The target was the anti-sigma factor antagonist from Amycolatopsis.

Target sequence: MNTPFPAVSVPAELTITTTDHEGARVLTPVGDLDAATAHVFAEALTDAVELGRPVVADLSRVEFLGCAGIRALFTAHDRAVSFTVVCDGARSLRRCLDVTGASAMVAVHPTLSRALAAAVAS

Starting nanobody, numbered sequentially along the chain: QVQLAESGGGLVQPGGSLRLSCSASGGDDEIFFMGWYRQAPGKQRELVASIYLPGGGRTNYADSVKGRFTISRDNVEKRVYLEMNNLKPEDTAVYYCNALTDYGQYWGQGTQVTVSS

Here is the predicted structure of the unmutated complex.
């Protein structure tokens, strides 16, 4: 990067893809969800929840999930009409959700298709 | 930074009751979640009861304690309680208080609960 222009920092650390599937809004964060980046994810979740439709957070592309990211999941759960999370049971991230009690409060599914079916059926 | 202190453990007969208390002090970070975990000898630590503090204070319980245990909070102080009724020998464990902030997970030193004739 040999340009004299300012470097872009925050967007390069976390990106969020938003898609719609059969009346549900799906958010797919890519990268780290920590104290420095979680506010981006929390804002996207807030926007999705305000639509009044089912929301799915697909954590398949998340490399690290810190406590700030977990707060974002709890907040979405508390506010959404329907909220489900995708996390494969073999991933170390799933153990983080279990140990912190997040998976006891938020519905966690191993695949997007299962999370969608659960979110839409409610 | 955040410090947790448990109290209220002890020895009780089956069918008895105990009330655990956990206070949080220190640190400036907002605690958004508090919970009670327990660990029996030879077993892994397990979540017993938890409370998401923002809003109305949504609670959750392990199946093994539903209807017998109640988690609650003090609205004025950073303190949570675990009311344990109809105690059984399988409830014997060290009970740990847990708290989450955006920057980490914090644990108390644990308090022993023993349910025995």
């Amino acid at each position: 990067m040999n340009t004299p222009f300012p470097a872009v920092s925050v967007p390069a650390e976390l990106t969020i893809t938003t898609t719609d599937h059969e009346g549900a809004r799906v958010l797919t964060p890519v990268g780290d969800l920590d104290a420095a980046t979680a506010h981006v994810f929390a804002e996207a979740l807030t926007d999705a929840v305000e639509l009044g439709r089912p929301v799915v957070a697909d954590l398949s592309r998340v490399e690290f999930l810190g406590c700030a990211g977990i707060r974002a999941l709890f907040t979405a759960h508390d506010r959404a009409v329907s909220f489900t999370v995708v996390c494969d049971g073999a991933r170390s991230l799933r153990r983080c959700l279990d140990v912190t009690g997040a998976s006891a409060m938020v519905a966690v599914h191993p695949t997007l298709s299962r999370a969608l079916a659960a979110a839409v059926a409610s | 930074q955040v410090q947790l202190a448990e109290s209220g453990g002890g020895l009780v007969q089956p069918g008895g009751s105990l009330r655990l208390s956990c206070s949080a002090s220190g640190g400036d970070d907002e605690i958004f979640f508090m919970g009670w975990y327990r660990q029996a000898p030879g077993k892994q630590r397990e979540l017993v009861a938890s409370i998401y503090l923002p809003g109305g204070g949504r609670t959750n319980y392990a199946d093994s304690v539903k209807g017998r245990f109640t988690i609650s909070r003090d609205n004025v102080e950073k303190r949570v309680y675990l009311e344990m009724n109809n105690l059984k020998p399988e409830d014997t464990a060290v009970y740990y208080c847990n708290a989450l902030t955006d920057y980490g997970q914090y644990w108390g030193q644990g308090t022993q609960v023993t349910v025995s004739s």

Every structure and outcome here came from a computed prediction, and none was measured in an experiment.

The first round brought Y52F/L100M, and owing to these swaps the predicted complex strengthened. In the binder's CDR2, Tyr52 had lain against target Phe74, Asp78 and Met105 and hydrogen-bonded to Thr75. Phe52, lacking the hydroxyl, simply packed against Phe74, Thr75 and Asp78. In CDR3, Met100 settled onto target Thr100, which Leu100 had only grazed. Binder Phe32 also reached target Cys67, and framework Tyr37 gained a hydrogen bond to the backbone of target Thr100. Better packing probably helped, though neither swap could be credited alone. This variant became the parent sequence.

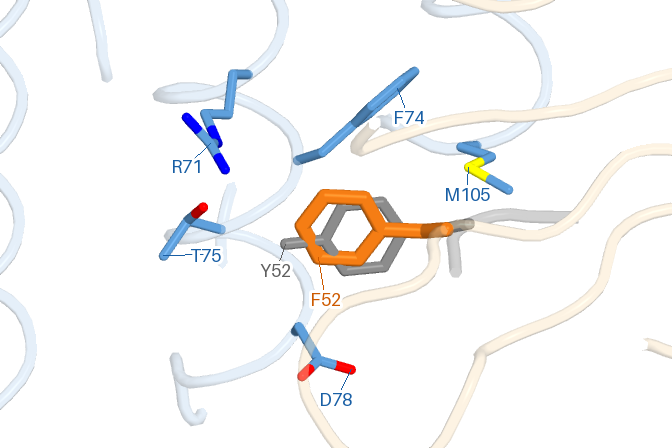
Y52F beside target Phe74, Thr75 and Asp78, with the old side chain in gray, the new one in orange and target residues in blue. Here and below, any dashes link polar atoms that lie close in one sampled model; the discussion ignores those that don't recur across predictions.

The second round's variant, E30W/D102R, was predicted to be sharply affinity-lowering. Glu30 in CDR1 and Asp102 in CDR3 had both formed salt bridges with target Arg71, and Asp102 had also held target Ala68 through packing and a backbone hydrogen bond. The variant could not be placed reliably on the target. Removing both acids and setting a positive charge near Arg71 was a likely cause.

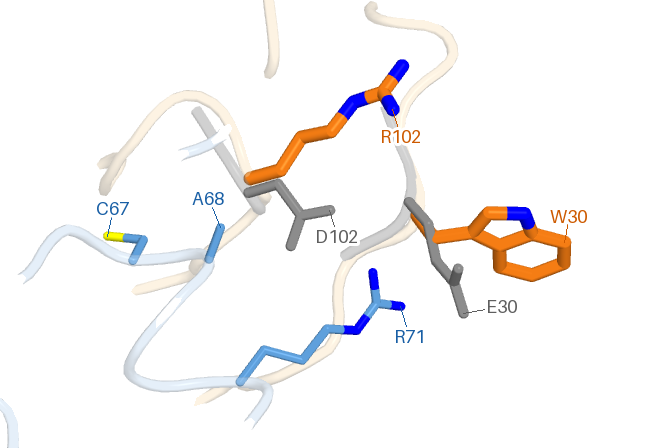
E30W/D102R laid onto the parent's pose, near target Cys67, Ala68 and Arg71.

Under F32Q, in round three, modelled binding was severely impaired. The binder's Phe32, in CDR1, had rested against target Cys67, Arg71 and Phe74, along the face of a helix. With glutamine there, no dependable pose emerged. Because this swap came alone, the loss belonged to position 32, where a flexible, polar amide apparently could not stand in for a broad, nonpolar ring.

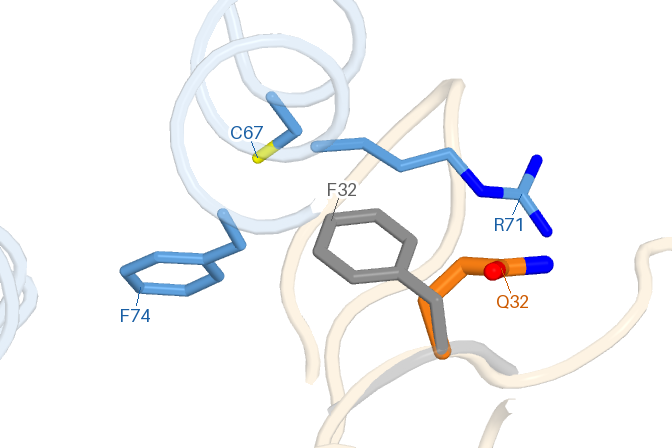
F32Q superimposed on the parent's pose, with target Cys67, Arg71 and Phe74.

Round four swapped in F52Q/R58H, both in CDR2, and the nanobody ended up a weaker predicted binder. Gln52 touched target Phe74 and Met105 but gave up the ring's contacts with Thr75 and Asp78. Binder Arg58 had leaned on target His77 and formed a salt bridge with Asp78, whereas the shorter, largely neutral His58 offered just a hydrogen bond to Asp78. Either loss could have mattered.

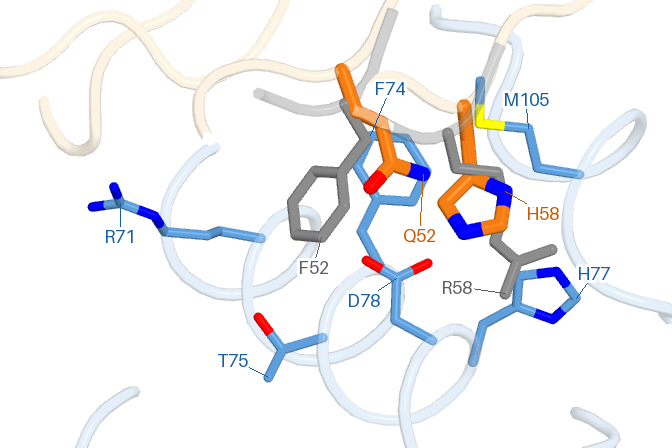
F52Q/R58H among target Phe74, Thr75, His77, Asp78 and Met105.

In round five, the T101I/D102Q variant's computed binding fell far below that of the parent sequence. CDR3 position 101 only brushed target Cys67, as either threonine or isoleucine. Binder Gln102 kept the packing and backbone hydrogen bond with target Ala68 and even reached Ala35, but the salt bridge to Arg71 was gone. That pointed to the missing charge, although a cost from isoleucine could not be excluded.

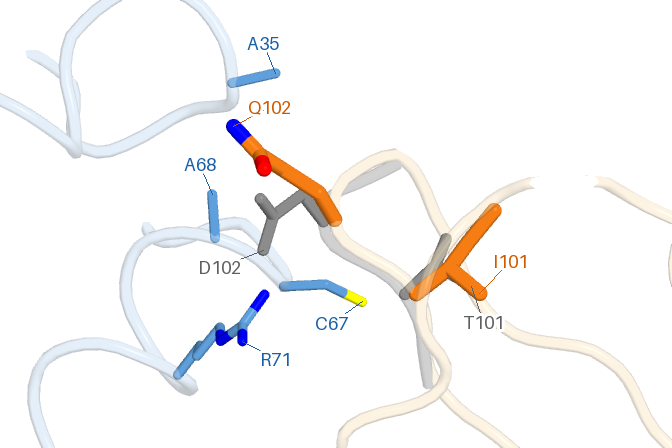
T101I/D102Q with target Ala35, Cys67, Ala68 and Arg71.

Round six introduced F52N/D102E, and as a result the modelled complex weakened greatly. This time the charge survived: binder Glu102 bridged to target Arg71, packed against it and retained the Ala68 contacts. Binder Asn52, however, held only target Phe74, letting go of Thr75 and Asp78. The lost ring was the visible suspect, but the longer acid may also have fitted CDR3 less comfortably.

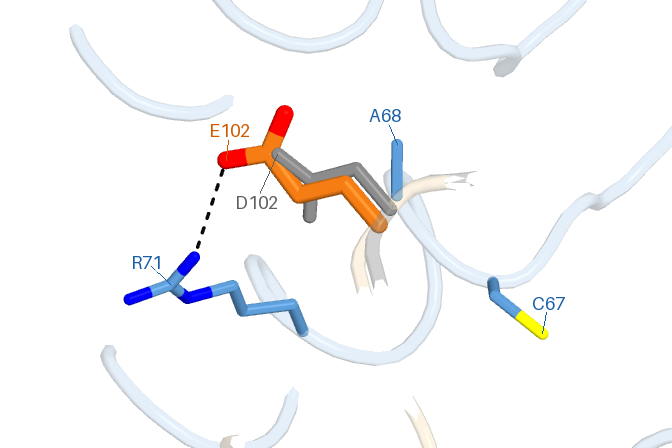
D102E next to target Cys67, Ala68 and Arg71.

Variant Y103F, in round seven, was classed as affinity-preserving in the prediction. Either ring at this CDR3 position lay against target Ala35, which suggested that the hydroxyl added little to a contact with so small and nonpolar a side chain. The parent sequence kept its tyrosine.

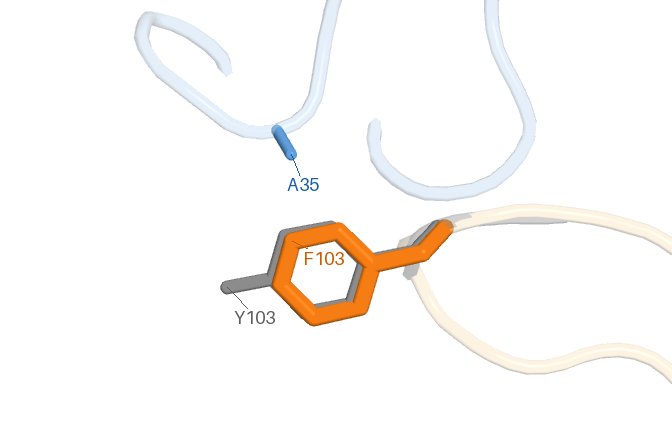
Y103F beside target Ala35.

In round eight, expected binding under G104M was essentially preserved. Gly104 in CDR3 had scarcely reached target Cys67, and methionine did no more despite its length. Binder Met100 picked up a contact with target Ile70, but no clear benefit followed, and the swap was not carried forward.

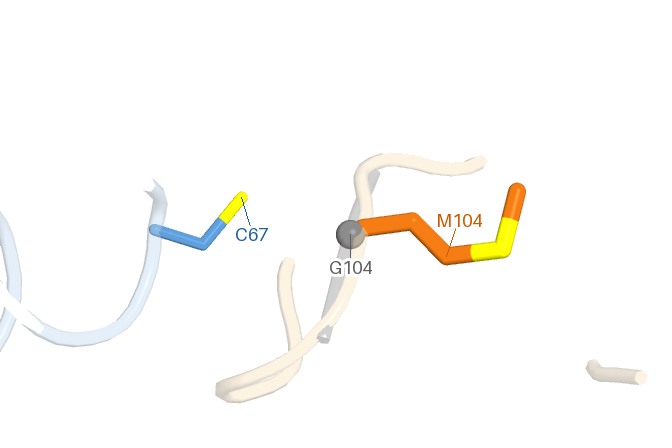
G104M near target Cys67.

With S50G/Q105M swapped in for round nine, the nanobody came out a stronger predicted binder. Ser50 in CDR2 had only skimmed the target's Met105, and glycine made no consistent contact. In CDR3, the binder's own new Met105 packed against target Thr100, where glutamine had hardly touched Thr100 or Cys67. Binder Arg58 also gained a hydrogen bond to the backbone of target Asp78. The added nonpolar contact was a plausible explanation, though glycine might have helped CDR2 settle. Both swaps entered the parent sequence.

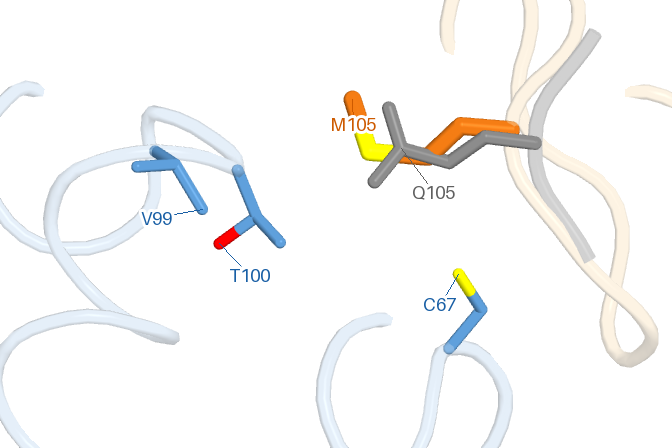
Q105M with target Cys67, Val99 and Thr100.

In round ten, the F33N variant outperformed the parent sequence in computed binding. Phe33 in CDR1 had contacted target Phe74, and the smaller asparagine still did. Its neighbour Phe32 now reached target Ile70 as well, while the backbone hydrogen bonds that binder Tyr37 and Arg58 had gained with target Thr100 and Asp78 disappeared. Perhaps less bulk at position 33 let Phe32 sit more snugly on the helix, outweighing those bonds. Asn33 was carried forward.

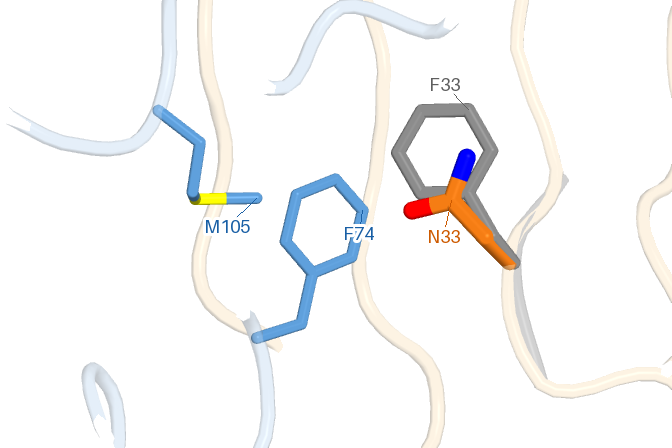
F33N beside target Phe74 and Met105.

Round eleven tried R58G/M100K, and owing to that pair the predicted complex weakened. Binder Gly58 lost arginine's packing against target His77 and Asp78, along with the salt bridge, leaving only a faint touch on target Met105. Binder Lys100 still lay against target Thr100 and added a hydrogen bond to its backbone. Losing arginine seemed the likelier cost, although a charge at position 100 may have carried its own penalty.

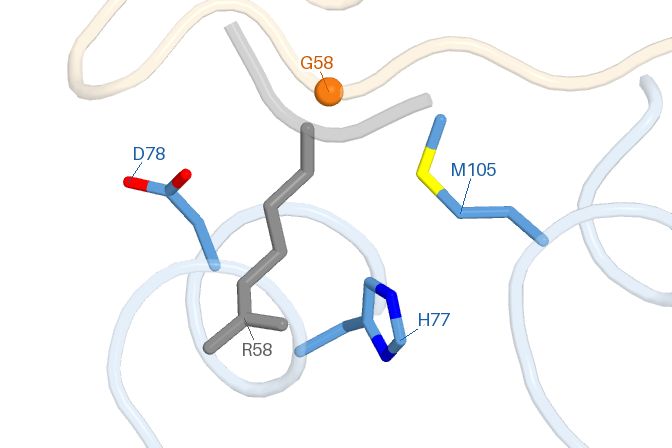
R58G with target His77, Asp78 and Met105.

Round twelve's variant, E30G, was predicted to leave affinity about the same. The binder's Glu30 had formed a salt bridge with target Arg71, and glycine made no lasting contact in its place. That bridge therefore looked dispensable, possibly because binder Asp102 already paired with the same arginine. It also shifted suspicion for the second round toward D102R, although glycine said little about a bulky tryptophan. The parent sequence retained Glu30.

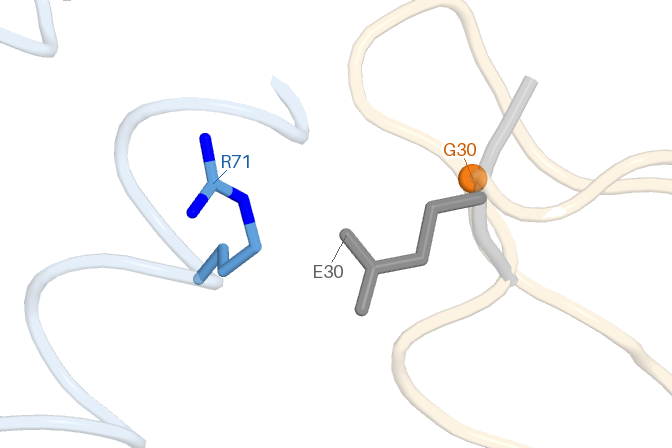
E30G near target Arg71.

Under F32D/G104W, in round thirteen, computed binding was heavily impaired. Binder Asp32 kept a contact with target Cys67 and formed a salt bridge with Arg71, but the ring's packing across Ile70, Arg71 and Phe74 vanished. Binder Trp104 found no stable partner, where glycine had grazed Cys67. The pose shifted, and binder Asp102 stopped packing against target Ala68. A new charge pair apparently could not replace the nonpolar surface, though tryptophan's bulk may have contributed.

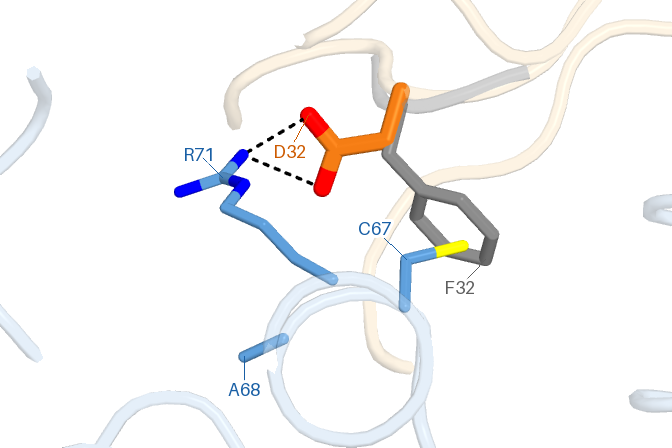
F32D with target Cys67, Ala68 and Arg71, the old binder laid onto the new pose.

Round fourteen swapped in F32N/F52Q, and the nanobody ended up a far weaker binder in the prediction. Its Phe32 had covered target Cys67, Ile70, Arg71 and Phe74, and its Phe52 had continued along the helix over Phe74, Thr75 and Asp78. With amides replacing both rings, no trustworthy pose was found, presumably because so much hydrophobic contact had been removed.

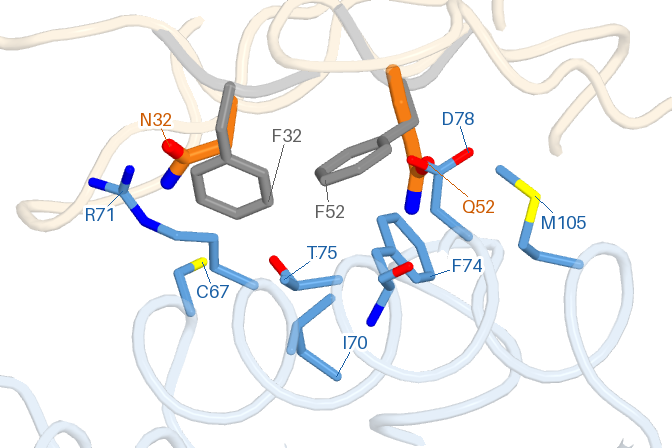
F32N/F52Q overlaid on the parent's pose, with target Cys67, Ile70, Arg71, Phe74, Thr75 and Asp78.

In round fifteen, the F32L variant's modelled binding badly underperformed that of the parent sequence. Leucine kept this CDR1 position nonpolar, yet the binder could no longer be positioned with any certainty. Hydrophobicity alone therefore seemed insufficient. Spanning the target helix from Cys67 to Phe74 probably took the reach and flat face of the phenyl ring, which a shorter, branched side chain lacked.

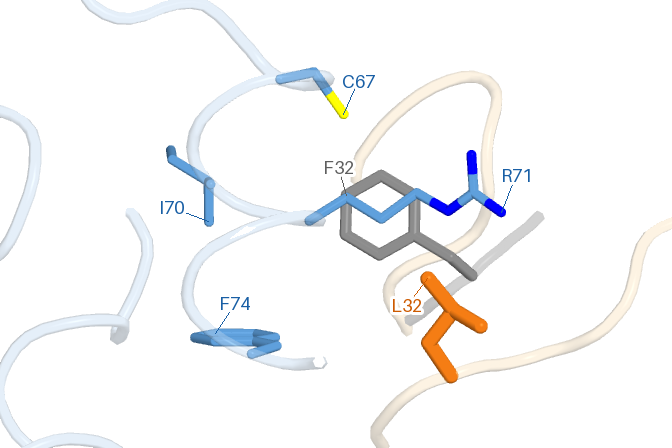
F32L among target Cys67, Ile70, Arg71 and Phe74.

Round sixteen made the swap F52S, and because of it the computed complex weakened. Where the binder's ring had covered target Phe74, Thr75 and Asp78, serine just brushed Asp78. Binder Phe32 also lost target Ile70, and framework Asn60 lost target Ala104. Binder Asp102 regained a backbone hydrogen bond to target Ala68, and binder Met105 reached target Val99, but these did not compensate. The ring seemed to support neighbouring contacts as well as making its own.

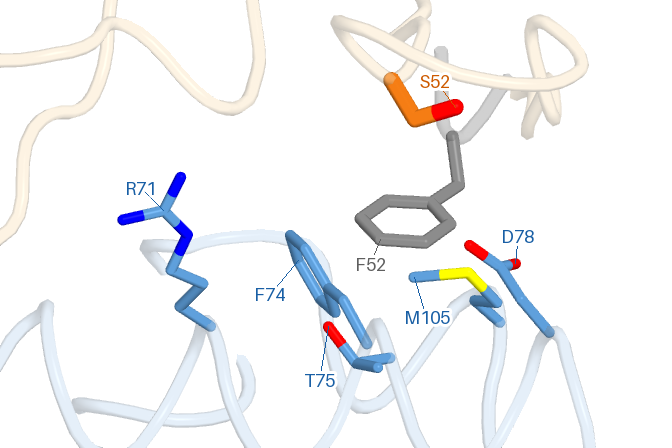
F52S beside target Phe74, Thr75 and Asp78.

Variant F32D/D102K, in round seventeen, was predicted to be strongly affinity-lowering. It removed the binder's ring from the target patch around Ile70 and Phe74, and replaced the acid that had paired with target Arg71 with a positive lysine. No reliable pose remained to inspect, so lost packing and charge repulsion were inferences, and their shares could not be separated.

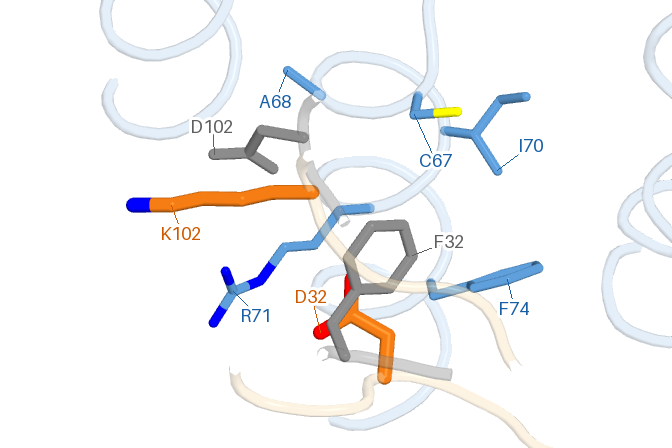
F32D/D102K laid onto the parent's pose, with target Cys67, Ala68, Ile70, Arg71 and Phe74.

The best design overall was the parent sequence established in round ten, carrying F33N/S50G/Y52F/L100M/Q105M. Its predicted binding was far better than the starting nanobody's, and its interface was modelled with confidence.

Final sequence: QVQLAESGGGLVQPGGSLRLSCSASGGDDEIFNMGWYRQAPGKQRELVAGIFLPGGGRTNYADSVKGRFTISRDNVEKRVYLEMNNLKPEDTAVYYCNAMTDYGMYWGQGTQVTVSS

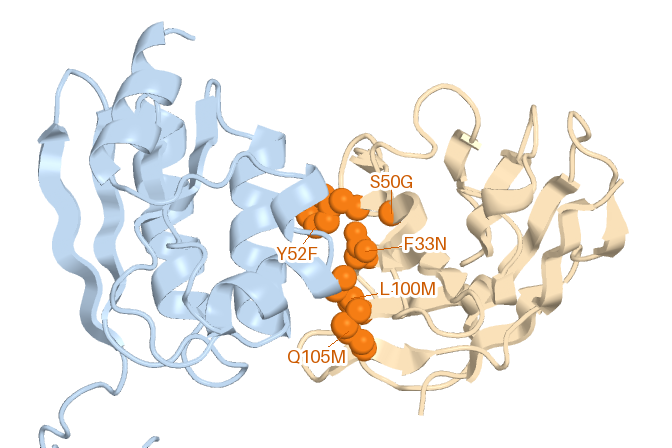
The whole final complex, with the target in pale blue, the binder in pale orange and the side chains that differ from the start as orange spheres.

What the predictions favored against this target was, above all, aromatic cover for the helix running from Cys67 to Asp78. That meant phenylalanine at binder position 32, where even leucine fell far short, and another at 52, both meeting target Phe74. They also favored complementary charges along that helix, with binder Asp102 facing target Arg71 and binder Arg58 facing target Asp78, although those positions were only ever changed alongside others.

Around that core, they preferred asparagine to phenylalanine at binder position 33. Methionines at 100 and 105 lay against target Thr100, each having arrived in a favorable pair of swaps. Framework Tyr37, Leu47 and Asn60 contacted the target between Val99 and Met105 but were never varied, while binder positions 30, 103 and 104 each tolerated a change without gain. The changes to avoid were smaller or polar replacements for the rings at 32 and 52 and, less certainly, removing the charge at 58 or neutralizing or reversing it at 102.